Engineer: The target is Transmembrane protein 256 homolog, possibly just one domain of it: MAESRQAKLARHGRMFLRIGAVSGFAAVVLGGYGAHVLKTRTGVEHEITTFDSANKYHLIHSLALLAVPHTRKPLLTGSLMTAGIIGFCGTGYYYSMTSDATPVKLMPIGGLLLMAAWLAMAL

The starting binder is a nanobody, numbered sequentially along its chain: QVQLQESGGGLVQAGGSLRLSCTTSGFDISNYAMSWFRQAPGEEREFVGEIRPLDGSTRYADSVKGRFTISRDNAKNTFYLQMNSLKTEDTAVYYCARFNSLRGSADSPAAQDPWGQGTQVTVSS

A model of the two together, with the target as the first chain:
Amino acid sequence: MAESRQAKLARHGRMFLRIGAVSGFAAVVLGGYGAHVLKTRTGVEHEITTFDSANKYHLIHSLALLAVPHTRKPLLTGSLMTAGIIGFCGTGYYYSMTSDATPVKLMPIGGLLLMAAWLAMAL
Amino acid sequence: QVQLQESGGGLVQAGGSLRLSCTTSGFDISNYAMSWFRQAPGEEREFVGEIRPLDGSTRYADSVKGRFTISRDNAKNTFYLQMNSLKTEDTAVYYCARFNSLRGSADSPAAQDPWGQGTQVTVSS
């Protein structure tokens, strides 16, 4: 028996809800690292600012993933949101924790993916 | 391989100027916070200043503010320490280094990896 279109959409929605929950947990843990480890260091104000921005976006878009089951296209919306989190937030964390700006050019691409994900959610 | 090499040290009279160079290879200096430290005999390495990745903003220790300027030439993968109004207290071995924030605070010697070999600056009175 082939899986119905409705069953497929529901399965994709549940997948991204779970991804959002795990991502949200990770965002809370990283927020603790930022507050209790990174903030105690000197000379890293730019890294702290970047980390806080990445953490804010990570939490917001992890929450947005919980809404993916309610969208018309959960696979598209969820995939764009997840890729945007990795591209924007992942890159921001990497830069802020290592001071290595090599992948920073990926942040605008991550941001575009997040914008596309919000639009997909609206359509 | 990641390598850093300082040059331009020497003997200079107090009130004079000197420019140090740090030539790097194996990485793109525009993507990293790069720093200058100095070590006088019998003392720990002391932060002098840094240049940040991307926008090239700079920060200096209070003891050298207004006298020292850090700059870089990304095409040559080289960054510089221009030292003006030199004082006898500035006599030290000067090191360039790359900051790694996983290892600690930007002004901590422990947070720098790798280091250059050092160049001697001697300021006579």
């Amino acid at each position: 028996m082939a899986e119905s279109r409705q069953a497929k959409l529901a399965r994709h929605g549940r997948m991204f809800l779970r991804i959002g929950a795990v991502s949200g947990f990770a965002a809370v843990v990283l927020g603790g690292y930022g507050a209790h480890v990174l903030k105690t260091r000197t000379g890293v104000e730019h890294e702290i600012t970047t980390f806080d921005s990445a953490n804010k976006y990570h939490l917001i878009h992890s929450l947005a993933l919980l809404a993916v089951p309610h969208t018309r296209k959960p696979l598209l919306t969820g995939s764009l949101m997840t890729a945007g989190i990795i591209g924007f937030c992942g890159t921001g964390y990497y830069y802020s924790m290592t001071s290595d700006a090599t992948p920073v050019k990926l942040m605008p691409i991550g941001g575009l993916l997040l914008m596309a994900a919000w639009l997909a959610m609206a359509l | 391989q990641v390598q850093l090499q300082e040059s331009g040290g020497g003997l200079v009279q107090a009130g004079g100027s000197l420019r140090l160079s740090c030539t790097t290879s194996g990485f793109d200096i525009s993507n990293y916070a790069m720093s200058w430290f100095r070590q006088a005999p019998g003392e720990e390495r002391e932060f002098v200043g840094e240049i940040r990745p991307l926008d090239g903003s700079t920060r200096y220790a209070d003891s050298v503010k207004g006298r020292f300027t850090i700059s870089r030439d990304n095409a040559k993968n080289t960054f510089y320490l221009q030292m003006n109004s030199l004082k006898t207290e500035d006599t030290a071995v000067y090191y360039c280094a790359r900051f790694n924030s996983l290892r600690g605070s930007a002004d901590s010697p422990a947070a720098q990896d790798p280091w250059g070999q050092g160049t001697q600056v001697t300021v006579s009175s």

Where do they meet?

Analyst: The site spans two stretches of target helix and loop, L38 to E47 and Y95 to V104. The binder's CDR1 meets the second stretch, while CDR2 and CDR3 reach both. All structures and binding changes here are a model's predictions, not measurements.

Engineer: What does S105R do in CDR3?

Analyst: The serine rests against target R41 and T42 and hydrogen-bonds to the T42 backbone. The mutation is predicted to be severely damaging. No reliable pose emerges, but arginine may be too bulky here, and its charge could repel target R41.

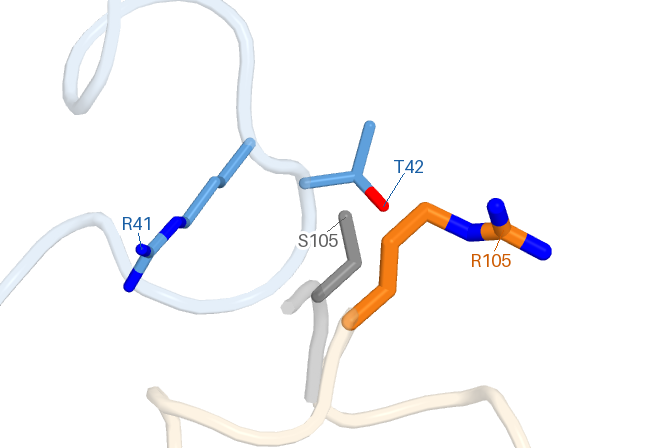
S105R beside target R41 and T42, with the old side chain gray, the new one orange and target residues blue. Here and below, any dashes link polar atoms that lie close in one sampled model; the text follows the consensus of the predictions, so the two can differ.

Engineer: And R59K, in CDR2?

Analyst: The arginine only grazes target G43. This mutant scores about level with the baseline and is not kept. Lysine brushes target G43 and E45, suggesting a peripheral position where either positive side chain is tolerated.

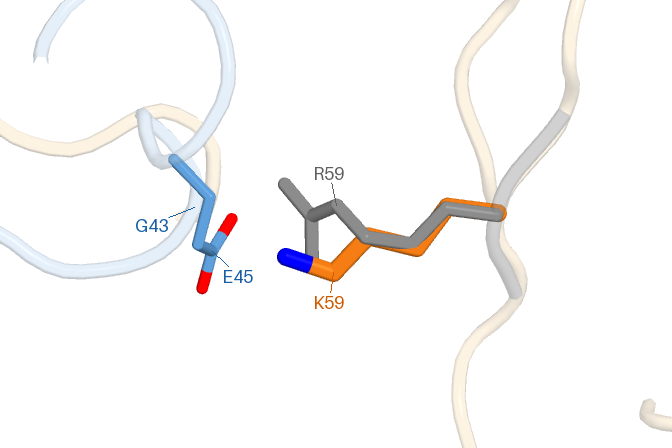
R59K with target G43 and E45.

Engineer: What about S105P?

Analyst: This replaces the same serine beside target R41 and T42, and it is expected to hurt. The mutant's placement is uncertain. Proline, like arginine, lacks the hydroxyl, so a lost bond to T42 could contribute to both results.

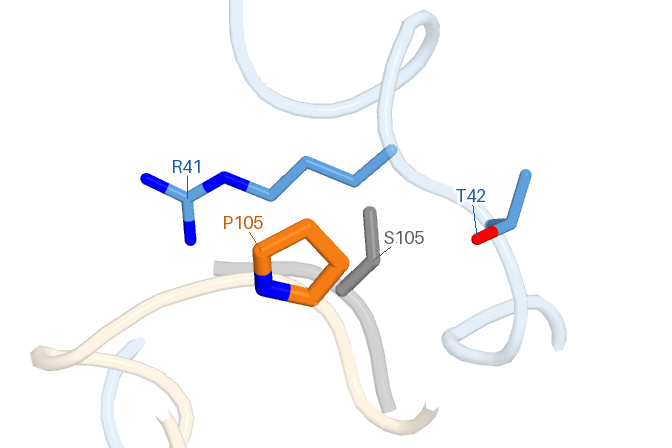
S105P with target R41 and T42.

Engineer: How does A106D fare, next door?

Analyst: The alanine lies against target G43, and its backbone hydrogen-bonds to that of T42. With aspartate, the modelled interaction gets weaker. There is no dependable structure to inspect, though such a close backbone approach probably leaves little room for a charged group.

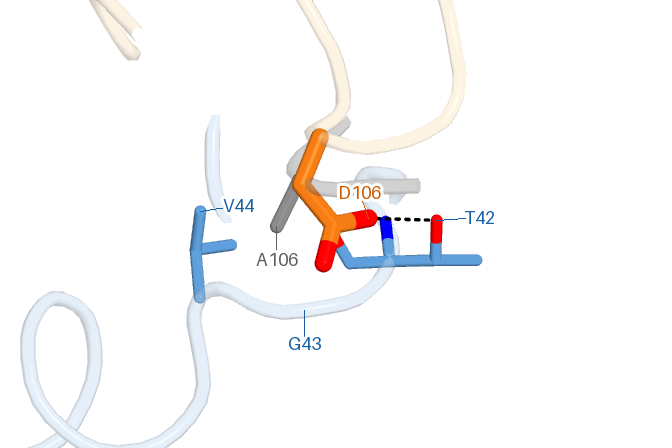
A106D with target T42, G43 and V44.

Engineer: What happens with S101R?

Analyst: This CDR3 serine bridges the two stretches. Its backbone bonds to target R41, and it also hydrogen-bonds to the backbones of M97, T98 and S99 and to the S99 side chain. The mutant scores below the baseline. Its contacts cannot be assigned confidently, but arginine is plausibly too large for so enclosed a spot.

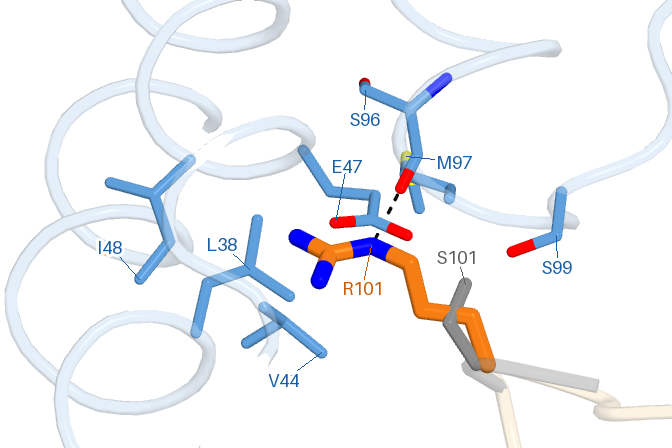
S101R among target L38, V44, E47, M97 and S99.

Engineer: And L54H, in CDR2?

Analyst: Leucine sits against target A101 and V104. Histidine is predicted to be damaging. The model settles on no clear arrangement, and my inference is that this small nonpolar patch suits an aliphatic side chain better than a polar ring.

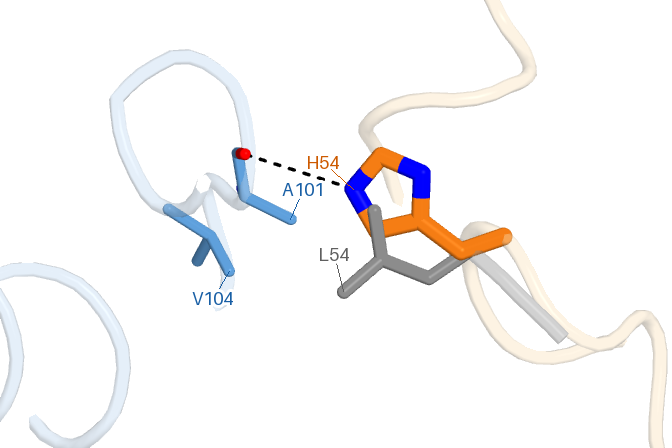
L54H with target A101 and V104.

Engineer: What does F99N do?

Analyst: This CDR3 phenylalanine contacts target V44 and S99. The mutation is expected to hurt, and it leaves the binder's position unresolved. Asparagine is smaller and polar, so it probably cannot replace the ring's broad packing surface.

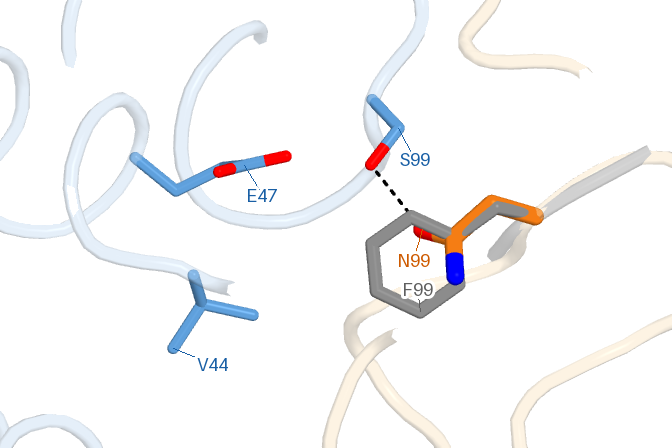
F99N with target V44, E47 and S99.

Engineer: How about S101V?

Analyst: This removes the hydroxyl from the serine that bonds to target R41 and M97 through S99. It is predicted to be advantageous, and the mutant becomes the baseline. Valine packs against target M97, T98 and S99, while its backbone bonds to R41 and S99. Elsewhere, binder N31 gains a hydrogen bond to target T102, binder F99 loses contact with target S99, and binder L102 loses its backbone bond to target M97. Compact nonpolar filling seems to be worth more here than the hydroxyl's bonds, though the surrounding shifts may also matter.

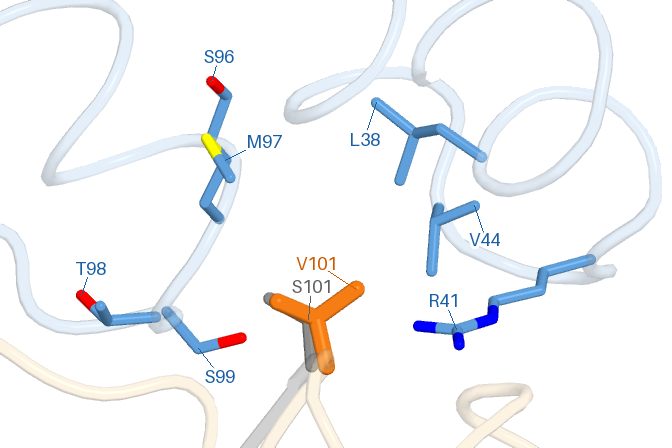
S101V among target R41, V44, M97, T98 and S99.

Engineer: With that carried forward, what does R52V do?

Analyst: The CDR2 arginine forms a salt bridge with target E47, hydrogen-bonds to Y95 and leans on H46. The modelled interaction gets weaker without it. Valine makes no consistent contact with the target, presumably because it has neither the reach nor the charge.

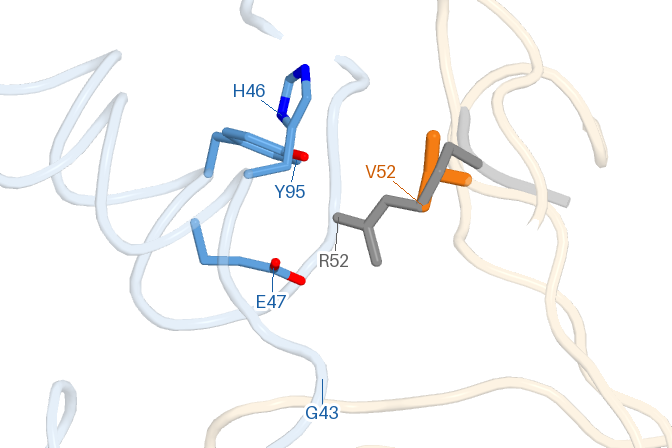
R52V with target H46, E47 and Y95.

Engineer: And its neighbour, P53T?

Analyst: In the baseline, the proline rests on target A101. Threonine scores below it. The new residue touches both target A101 and Y95, but binder R52 loses its hydrogen bond to Y95. Proline's rigidity may hold CDR2 in a shape that positions that arginine, which the added contact apparently cannot make up for.

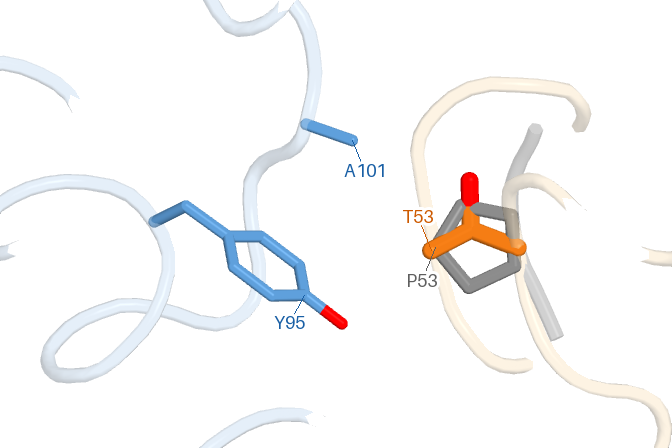
P53T with target Y95 and A101.

Engineer: What about N31I, in CDR1?

Analyst: The asparagine lies against target A101 and T102, with a backbone-to-backbone bond to the former and a hydrogen bond to the latter. Isoleucine is expected to hurt badly. No trustworthy pose results. Its side chain cannot hydrogen-bond, and its branching might also disturb the backbone pairing.

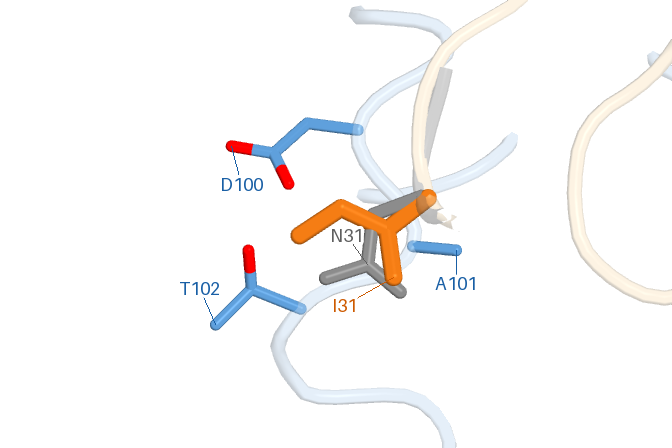
N31I with target D100, A101 and T102.

Engineer: How does V101E compare?

Analyst: The valine nestles against target M97, T98 and S99, with backbone bonds to R41 and S99. Glutamate scores far below the baseline. The geometry is uncertain, but it would probably bury a negative charge near target E47. Together with the arginine result, this suggests that the space disfavors long, charged side chains of either sign.

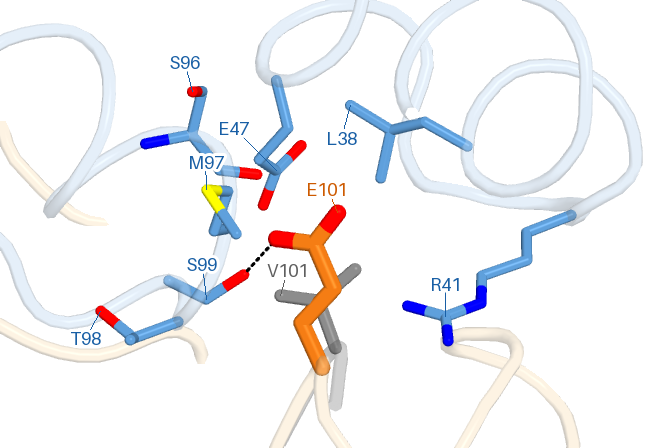
V101E among target R41, E47, M97, T98 and S99.

Engineer: What happens with A33P?

Analyst: This CDR1 alanine hardly reaches target S99. With proline, the modelled interaction gets stronger, so the mutation joins S101V in the baseline. The ring now packs against target S99. It likely fills a small gap and may also steady the loop.

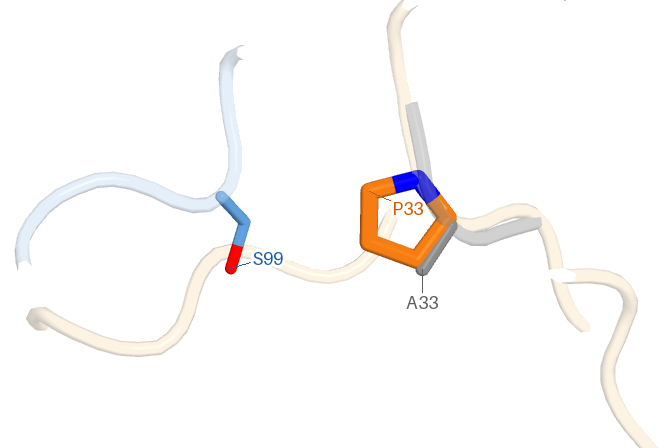
A33P with target S99.

Engineer: And F99L?

Analyst: The phenylalanine now leans on target V44. Leucine is predicted to be highly damaging. It only skims target V44, E47, T98 and S99. Binder R52 loses its contact with target H46, and binder V101 loses both its packing on target E47 and its backbone bond to S99, although binder R59 settles against target G43. Since asparagine also falls short here, the ring's size and shape probably support the neighbouring contacts in a way that hydrophobicity alone cannot.

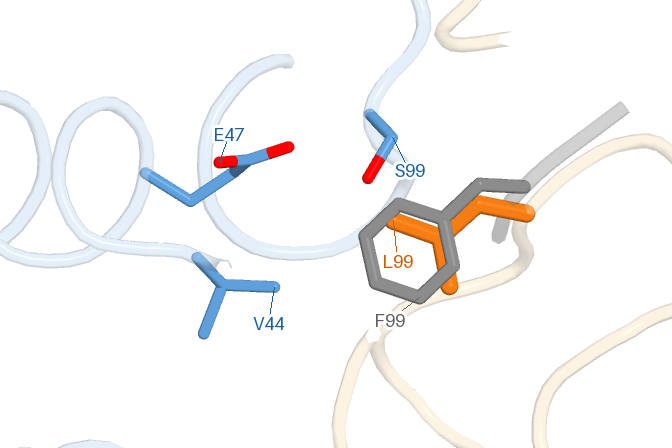
F99L with target V44, E47 and S99.

Engineer: What does L102A do?

Analyst: In the current baseline, this CDR3 leucine makes only glancing contact with target R41 and M97. The mutation is expected to help, and it is kept. Alanine touches the same residues just as lightly, so the contacts do not explain the gain. Possibly the loop sits more easily without a large side chain that does little packing.

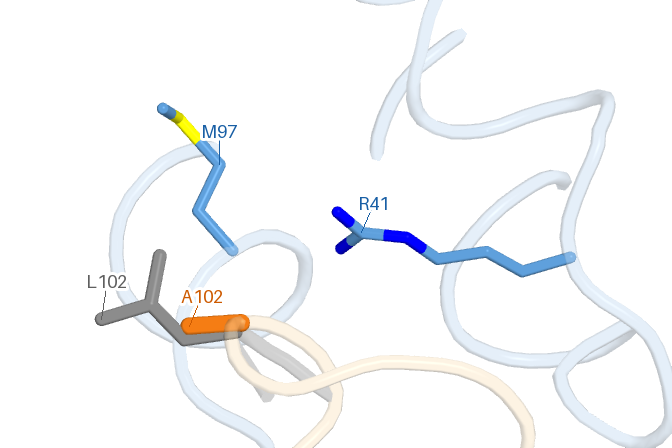
L102A with target R41 and M97.

Engineer: Which design comes out best overall?

Analyst: The one carrying A33P, S101V and L102A, which scores far above the start and has a confidently predicted interface: QVQLQESGGGLVQAGGSLRLSCTTSGFDISNYPMSWFRQAPGEEREFVGEIRPLDGSTRYADSVKGRFTISRDNAKNTFYLQMNSLKTEDTAVYYCARFNVARGSADSPAAQDPWGQGTQVTVSS

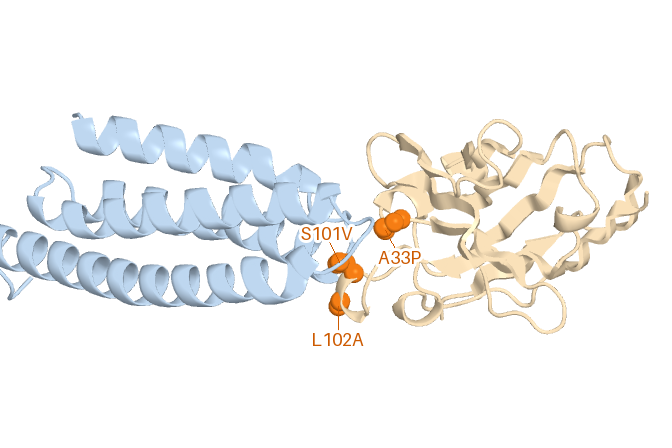
The final complex, with the target pale blue, the binder pale orange and the side chains from A33P, S101V and L102A as orange spheres.

Engineer: So what does this target want from a binder?

Analyst: The predictions favor a compact nonpolar residue at binder position 101, where valine bridges the two stretches and ends up packed against target V44, E47 and M97 through S99. Nearby, they favor the aromatic ring of binder F99 against target V44. Further along CDR3, small side chains do best: alanine at 102, serine at 105 to hydrogen-bond with target T42, and alanine at 106 to lie close to the target backbone.

In CDR2, the preferred residues are arginine at 52 for target E47 and Y95, proline at 53, and leucine at 54 for the target's A101 and V104 patch. In CDR1, they are asparagine at 31, bonding to target A101 and T102, and proline at 33 against target S99.

The predictions argue against long, charged residues at binder 101, arginine or proline at 105, aspartate at 106 and histidine at 54. They also disfavor shrinking binder F99, trading P53 for threonine, or giving N31 or R52 a nonpolar side chain that cannot keep its polar contacts.